# A minibinder against the FAM3D lectin domain

The target was the GG-type lectin domain of human protein FAM3D.

Target sequence: NYFAFKICSGAANVVGPTMCFEDRMIMSPVKNNVGRGLNIALVNGTTGAVLGQKAFDMYSGDVMHLVKFLKEIPGGALVLVASYDDPGTKMNDESRKLFSDLGSSYAKQLGFRDSWVFIGAKDLRGKSPFEQFLKNSPDTNKYEGWPELLEMEGCMPPK

Starting binder sequence: QKIIIDNPDSGYGIILEEIGYDEKTNTKTYELLFIVKNGGVSEALAQRFADLAARRFKEELEMLDEDPDVEIEIKVKVKIKRRR

Predicted starting complex, target first:
């Protein structure tokens, strides 16, 4: 009685992220519904039903679109997040706090071309156990300074 | 079937096109054309991204296909375009 998930952040600015939840591919390059910045899917935490998905351009877009979206997340929803290219340039104090309230430990330091995958929840007590973060290090990465992908796969109980 | 994955901000393009079906193995073959529009990326790095895309898209196409038993094969081509 667990939900299966697999979340991959984007590789560089070339291959976009993929989000799968319970045998359903919610976001992927082949669905043409991913974009530069933060890719976010919402699922019902009890049923696993997809409630919505949206990409937010965090390099050149307006962060207030992300803030509005995060504030409108319904209770009981699970929030799946994957970075692509640049998740950090447009982050502000408000958006970082909203992700921290969803259980993120790393949103407060997420920056230019960092890699991030995260599952959070509205009304979560404490921090999410489902989060991976990789600070981009141009001197050591394998994509000529572009973000390396992160992959997070596992199971979680229904709320 | 033809899927165009447009990356206008990256200088890369991916065209994924079904080019065949083998009834004996229940296998659909796609061609993945990976296009590098802007110079500056080594051929080895472009090939690594194309191969990564092929691995990911095989799994994704298998999940999206109406036939749960289908096998997807992907043939990769890399094309480097230079502008003058």
């Amino acid at each position: 009685n667990y939900f299966a998930f697999k979340i991959c952040s984007g590789a560089a600015n070339v291959v976009g992220p993929t989000m799968c939840f319970e045998d359903r591919m919610i976001m992927s390059p082949v669905k043409n519904n991913v974009g530069r910045g933060l890719n976010i899917a919402l699922v019902n935490g009890t049923t696993g039903a997809v409630l919505g998905q949206k990409a937010f351009d965090m390099y050149s877009g307006d962060v207030m679109h992300l803030v509005k979206f995060l504030k409108e997340i319904p209770g009981g929803a699970l929030v799946l997040v994957a970075s692509y290219d640049d998740p950090g340039t447009k982050m502000n104090d408000e958006s970082r706090k909203l992700f921290s309230d969803l259980g993120s430990s790393y949103a407060k330091q997420l920056g230019f071309r960092d890699s991030w995958v995260f599952i959070g929840a509205k009304d979560l007590r404490g921090k999410s156990p489902f989060e991976q973060f990789l600070k981009n290090s141009p001197d050591t990465n394998k994509y000529e300074g572009w973000p390396e992908l992160l992959e997070m796969e596992g199971c979680m109980p229904p709320k | 079937q033809k899927i165009i994955i447009d990356n206008p901000d990256s200088g890369y393009g991916i065209i994924l096109e079904e080019i065949g079906y083998d009834e004996k193995t229940n296998t659909k073959t796609y061609e993945l054309l990976f296009i590098v529009k802007n110079g500056g990326v080594s051929e080895a790095l472009a090939q690594r991204f194309a191969d990564l895309a092929a691995r990911r898209f095989k799994e994704e196409l298998e999940m999206l296909d109406e036939d749960p038993d289908v096998e997807i094969e992907i043939k990769v081509k890399v094309k480097i375009k230079r502008r003058r």

All structures and binding outcomes described here were computed by a model, and none was measured.

## The first strand, its loop and the helix near target Tyr143

The first variant changed binder Asn7 to Glu, Gly13 to Lys and Glu66 to Asp, and predicted binding was slightly weaker. Asn7, on the first strand, had hydrogen-bonded to target Tyr84, whereas Glu only grazed the target's Tyr84 and Val34. Positions 13 and 66 made no lasting contact before or after, so the lost bond was a plausible, though unproven, cause. The starting design remained the template, the best design so far and the basis for the next variant.

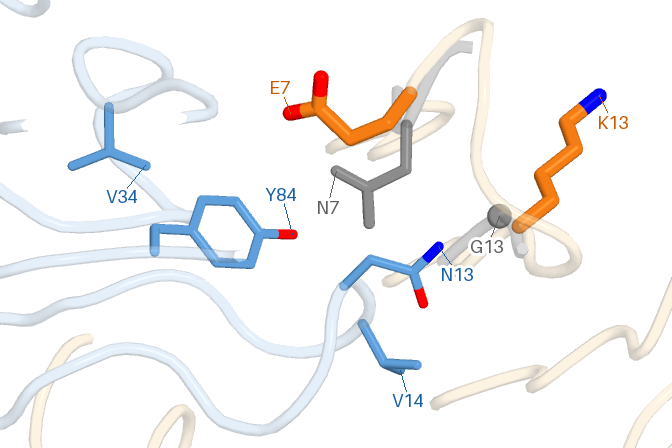
Binder Asn7 to Glu and Gly13 to Lys, with old side chains in gray, new ones in orange, and target Asn13, Val14, Val34 and Tyr84 in blue. Each close-up shows one of several predicted models, with close polar atoms joined by dashes; the text goes by what most predictions agree on, which may be fewer bonds.

Mutating Phe49 to Leu in the binder's helix left computed binding about the same. The ring had rested against target Ala12, Val14 and Tyr143. Leucine kept Ala12 and Tyr143, while binder Ile14 moved against Val14, perhaps compensating for the smaller side chain. The template was unchanged.

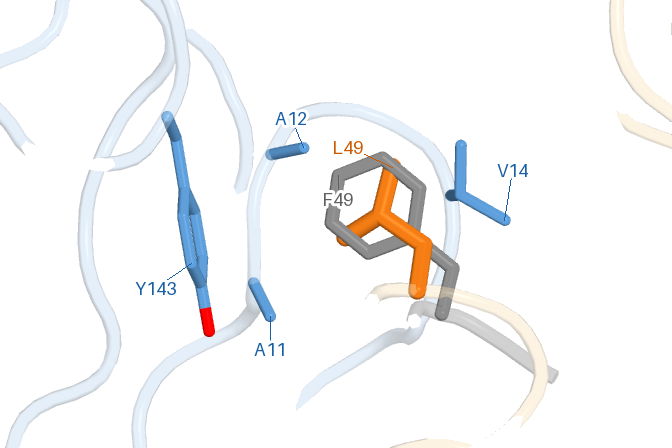
Binder Phe49 to Leu, with target Ala11, Ala12, Val14 and Tyr143.

Asp9 to Lys, in the loop after the binder's first strand, was computed to be unfavorable and was dropped. Aspartate had formed a salt bridge with target Arg36. Lysine paired with target Asp57 instead, but brought its positive charge close to Arg36, and the new bridge apparently did not repay that cost.

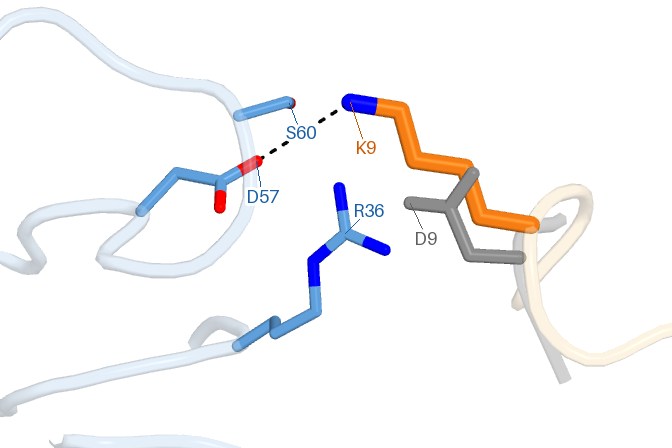
Binder Asp9 to Lys, with the target's Arg36, Asp57 and Ser60.

A variant combining Arg48 to Gln, Phe49 to Leu and Glu60 to Gln, all in the binder's helix, came out ahead in the prediction. Arg48 had hydrogen-bonded to the backbone of target Lys142, whereas Gln48 lay against target Tyr143. Leu49 kept the ring's partners. Gln60 lost a hydrogen bond to target Thr18 but still touched Thr18 and Met25 and added Val30, largely nonpolar surroundings that may suit a neutral side chain. Binder Tyr12 also gained hydrogen bonds to the target backbone at Asn13 and Val14. This comparison could not divide the credit, and all three mutations entered the template.

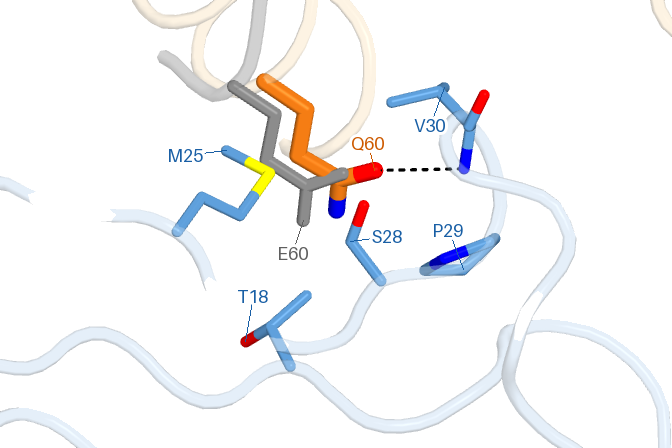
Binder Glu60 to Gln, with target Thr18, Met25, Ser28 and Val30.

With Ser42 to Arg, in the loop before the binder's helix, predicted binding held level. A hydrogen bond to target Glu144 became a salt bridge, possibly an even trade because charged groups pay heavily for shedding water. The template kept serine.

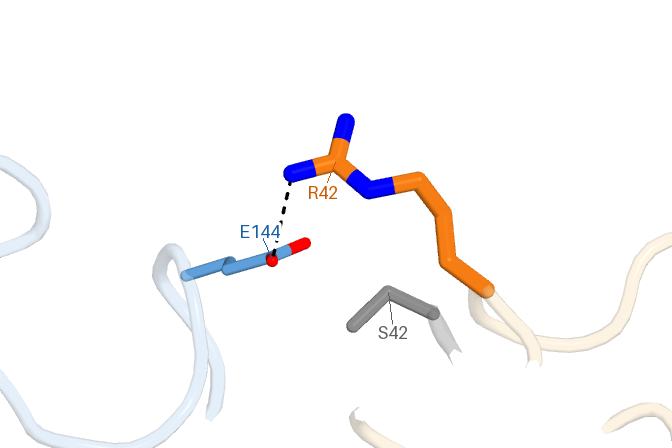
Binder Ser42 to Arg, with target Glu144.

Reverting binder Leu49 to Phe made computed binding go down, so leucine stayed. Both side chains met target Ala12, Val14 and Tyr143, and these contacts did not explain the difference, although binder Tyr12 lost its hydrogen bonds to the target backbone. Since the two residues had tied in the starting design, leucine's advantage seemed to depend on Gln48, Gln60 or both.

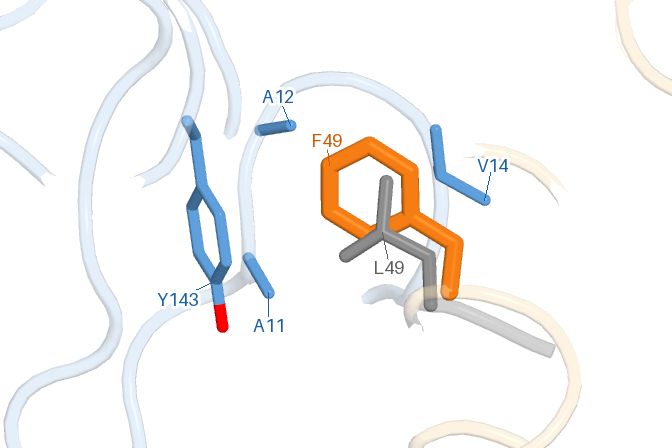
Binder Leu49 to Phe, with target Ala12, Val14 and Tyr143.

## Along the helix toward target Thr18 and Met25

Changing binder Gln48 to Trp, Phe57 to Tyr and Met63 to Ile together made predicted binding much weaker. Trp48 still met target Tyr143, and Tyr57 still met target Pro29 and Val30. Met63, however, had stretched across target Cys20, Asp23, Arg24 and Met25, while the shorter, branched isoleucine reached only Met25. Binder Leu49 also lost touch with Tyr143. Poorer packing may have contributed, but no mutation could be singled out, and none was kept.

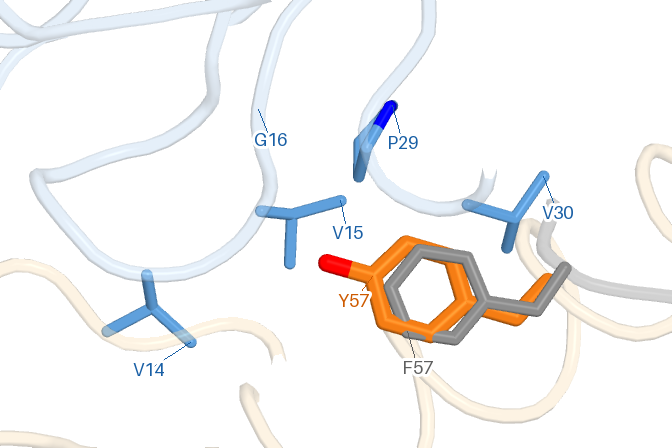
Binder Phe57 to Tyr, with target Val15, Pro29 and Val30.

The variant carrying Gln48 to Arg, Ala53 to Ser and Arg56 to Met was expected to be a weaker binder than the template. Arg48 left target Tyr143 to bond with the Lys142 backbone, and Ser53, like alanine, only brushed target Val15. Met56 stayed against target Cys8 and added Thr18, but could not replace arginine's salt bridge to target Glu151. The binder also shifted, and its Asp9 parted from target Arg36. The lost charge pairs offered one possible explanation, and the variant was set aside.

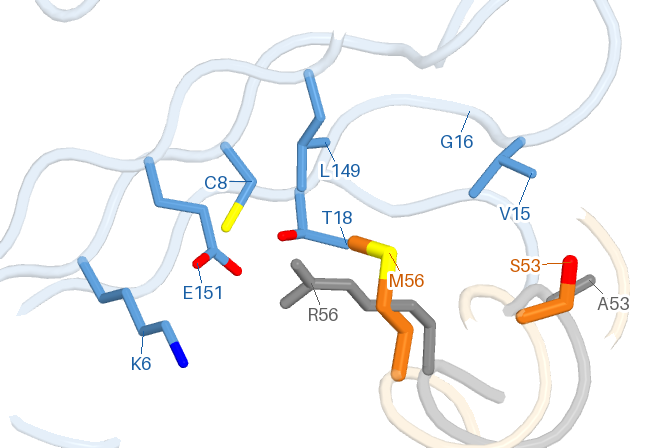
Binder Arg56 to Met and Ala53 to Ser, with target Cys8, Val15, Thr18 and Glu151.

Binder Gln60 to Ser was computed to be favorable and joined the template. Serine gave up glutamine's contacts with target Thr18 and Met25, kept Val30 and formed a hydrogen bond to target Ser28. Elsewhere, binder Ile5 met target Val30, binder Leu52 met target Leu149, and binder Glu59 paired with target Lys6. The small side chain may have let the helix settle more closely.

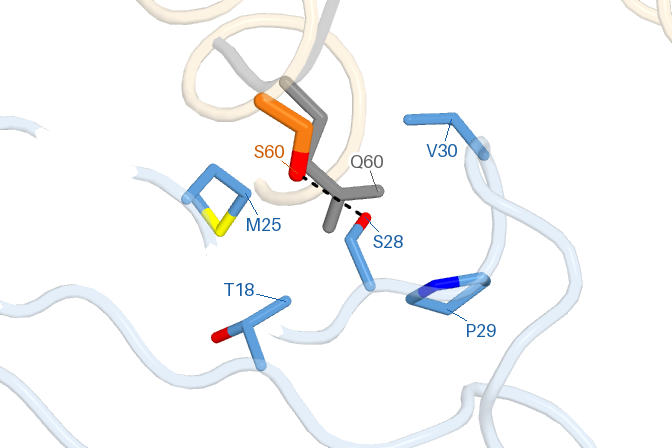
Binder Gln60 to Ser, with target Thr18, Met25, Ser28 and Val30.

Arg56 to Thr, Ser60 to Gln and Leu64 to Glu, combined in the binder's helix, came out far behind in the prediction. Arg56 had lain against target Cys8 and Val15, while threonine scarcely reached Val15. Gln60 traded the bond to target Ser28 for one to the Val30 backbone, and Glu64 gained a salt bridge to target Lys31 but lost leucine's contact with Met25. Undoing Ser60 probably explained part of the decline, with thinner packing at 56 and 64 possibly adding to it. The template stood.

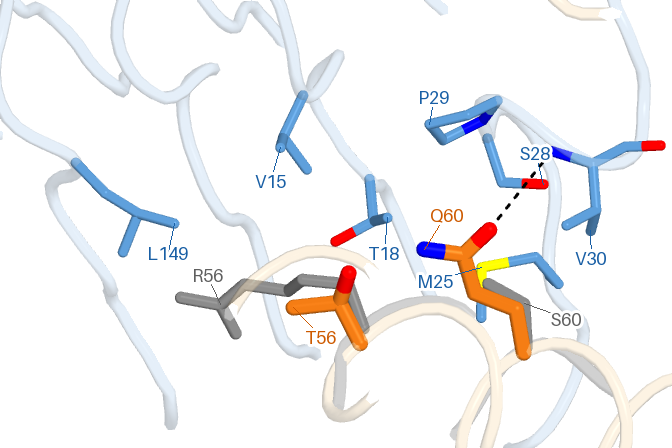
Binder Ser60 to Gln and Arg56 to Thr, with target Val15, Thr18, Met25, Ser28 and Val30.

## The surface around target Val14 and Tyr143

When Ile14 was changed to Met on the binder's second strand, computed binding went up, and the variant became the template. Either side chain made only glancing contact with target Val14, and the gain seen elsewhere was packing between binder Asp9 and target Arg36. The contacts gave no clear reason for the improvement.

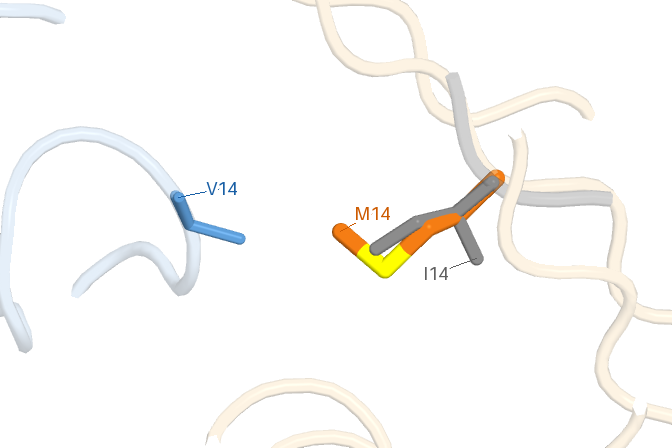
Binder Ile14 to Met, with target Val14.

Binder Leu49 to Trp was computed to be roughly neutral and was not adopted. Leucine had touched target Ala12, Val14, Val15 and Tyr143, of which tryptophan kept Val14 and Tyr143. The binder's Asn7 and Asp9 also lost their links to target Tyr84 and Arg36. The broad indole ring may have offset these losses, and bulk alone was evidently no obstacle here.

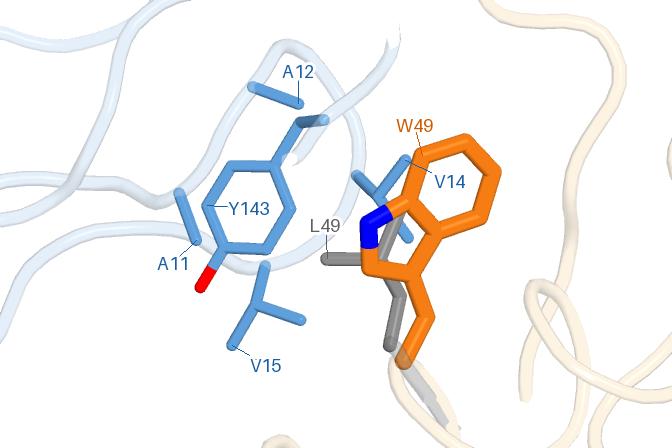
Binder Leu49 to Trp, with target Ala12, Val14, Val15 and Tyr143.

Leu45 to Arg, early in the binder's helix, drew level with the template in the prediction. Leucine had rested on target Tyr143 and Glu144. Arginine preserved the Tyr143 contact, hydrogen-bonded to the backbone of target Lys142 and formed a salt bridge with Glu144. Binder Ser42 lost its hydrogen bond to Glu144, so the new interactions may partly have replaced an existing one. Leucine was retained.

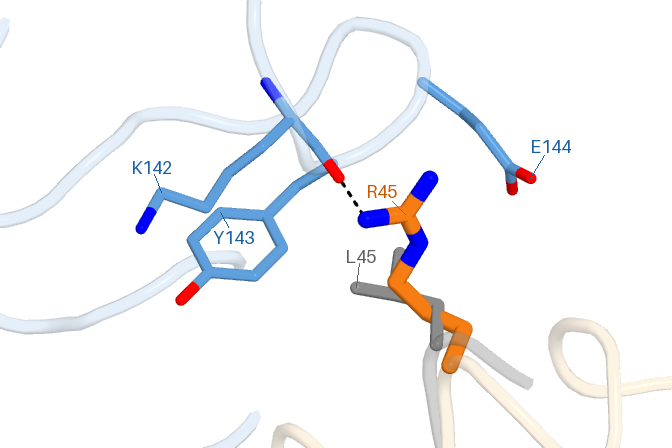
Binder Leu45 to Arg, with target Lys142, Tyr143 and Glu144.

A variant with Asn7 to Asp, Leu45 to Glu and Leu49 to Gln was expected to be a far weaker binder and was discarded. It could not be placed reliably on the target, so its contacts were unknown. In the template, Asn7 bonded to target Tyr84 and both leucines lay against target Tyr143. Glu45 might have been repelled by target Glu144, and Gln49 would have put a polar amide on a hydrophobic patch, but neither idea was tested separately.

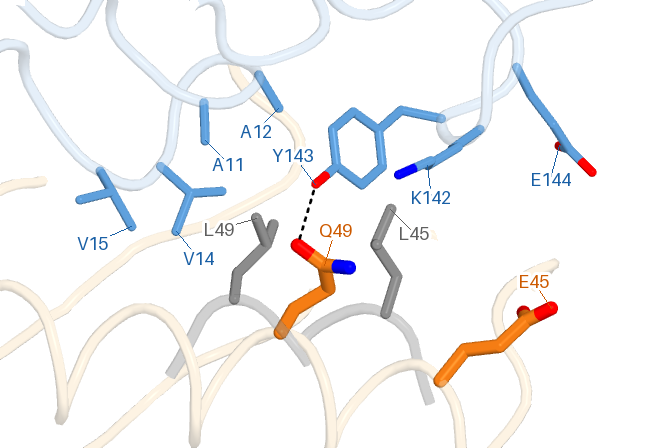
Binder Leu49 to Gln and Leu45 to Glu, with target Ala12, Val14, Val15, Tyr143 and Glu144.

Mutating Ala53 to Leu, midway along the binder's helix, weakened predicted binding. Alanine had sat against target Val15, and leucine reached Val14 as well. However, binder Ile3 left target Val30, and the binder's Asn7 and Arg56 lost hydrogen bonds to target Tyr84 and the Ser9 backbone. The added bulk seemed to gain local contact at the expense of the wider fit, and alanine stayed.

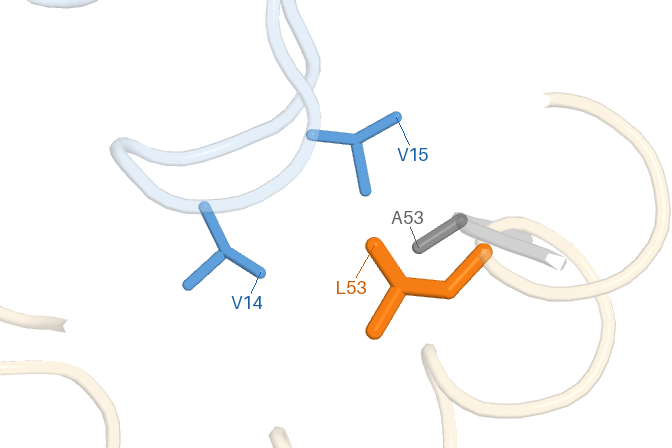
Binder Ala53 to Leu, with target Val14 and Val15.

## Polar contacts at target Ser28 and Glu144

Binder Ser60 to Glu, which restored the starting residue, was computed to be unfavorable. Glutamate hydrogen-bonded to target Thr18 instead of Ser28, while the binder's Leu52 and Leu64 lost contact with target Leu149 and Lys31, respectively. As with glutamine, a longer side chain appeared to seat the helix less well. Serine remained in the template.

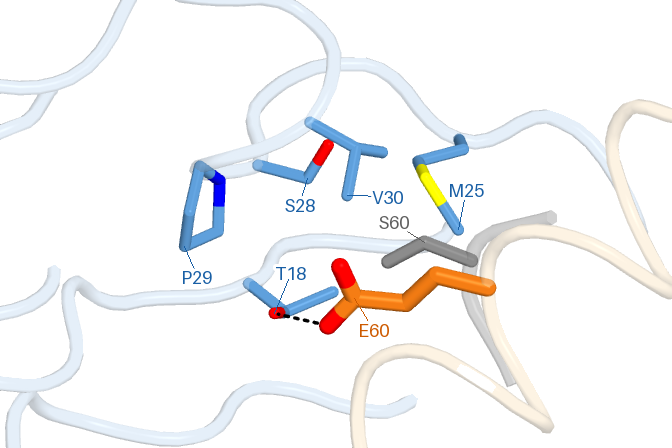
Binder Ser60 to Glu, with target Thr18, Met25, Ser28 and Val30.

After binder Ser42 was mutated to Tyr, predicted binding was essentially unchanged. Serine's hydrogen bonding to target Glu144 gave way to a hydrogen bond and packing with target Trp146, while binder Val41 moved against Glu144. The exchange seemed to be an even one and was not carried forward.

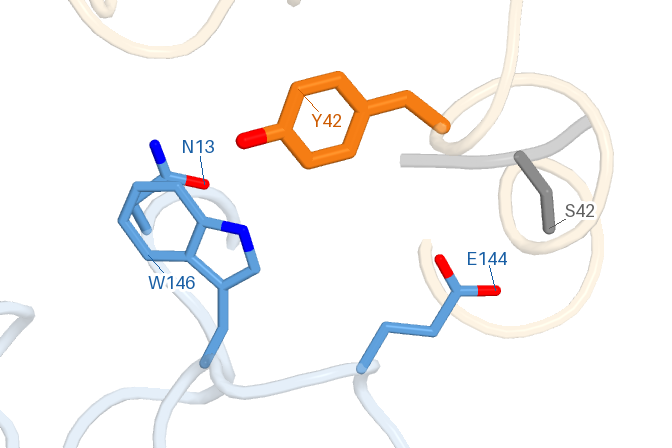
Binder Ser42 to Tyr, with target Asn13, Glu144 and Trp146.

## The interface as a whole

The best design differed from the start by Ile14 to Met, Arg48 to Gln, Phe49 to Leu and Glu60 to Ser. Its predicted binding was far stronger, and its interface was modelled with confidence.

Best binder sequence: QKIIIDNPDSGYGMILEEIGYDEKTNTKTYELLFIVKNGGVSEALAQQLADLAARRFKESLEMLDEDPDVEIEIKVKVKIKRRR

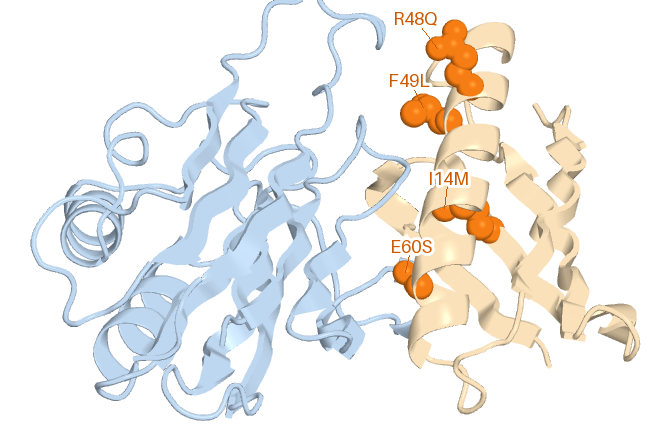
The whole final complex, with the target in pale blue, the binder in pale orange and side chains that differ from the start as orange spheres.

The predictions favored a binder whose helix laid nonpolar side chains along the target: Leu45 and Leu49 at target Tyr143 and the adjoining Ala12, Val14 and Val15; Phe57 at target Pro29 and Val30; and Met63 and Leu64 around target Met25. At binder position 49, leucine matched or beat the aromatic residues. Small side chains were preferred at two sites, with Ala53 facing target Val15 and Ser60 bonding to target Ser28. Methionine was favored at binder position 14 for unclear reasons, whereas Gln48 was never assessed alone.

Around this core, the favored design paired binder Asp9 with target Arg36, binder Asn7 with target Tyr84 and binder Glu59 with target Lys6, and kept the long Arg56 within reach of the target backbone. Binder position 42 tolerated arginine or tyrosine, and 45 tolerated arginine, without predicted gain. The predictions argued against lysine at 9, leucine at 53 and longer polar residues at 60. On the less certain evidence of combined mutations, they also discouraged acidic residues at 7, 45 and 64, a polar residue at 49, and replacing Arg56 or Met63.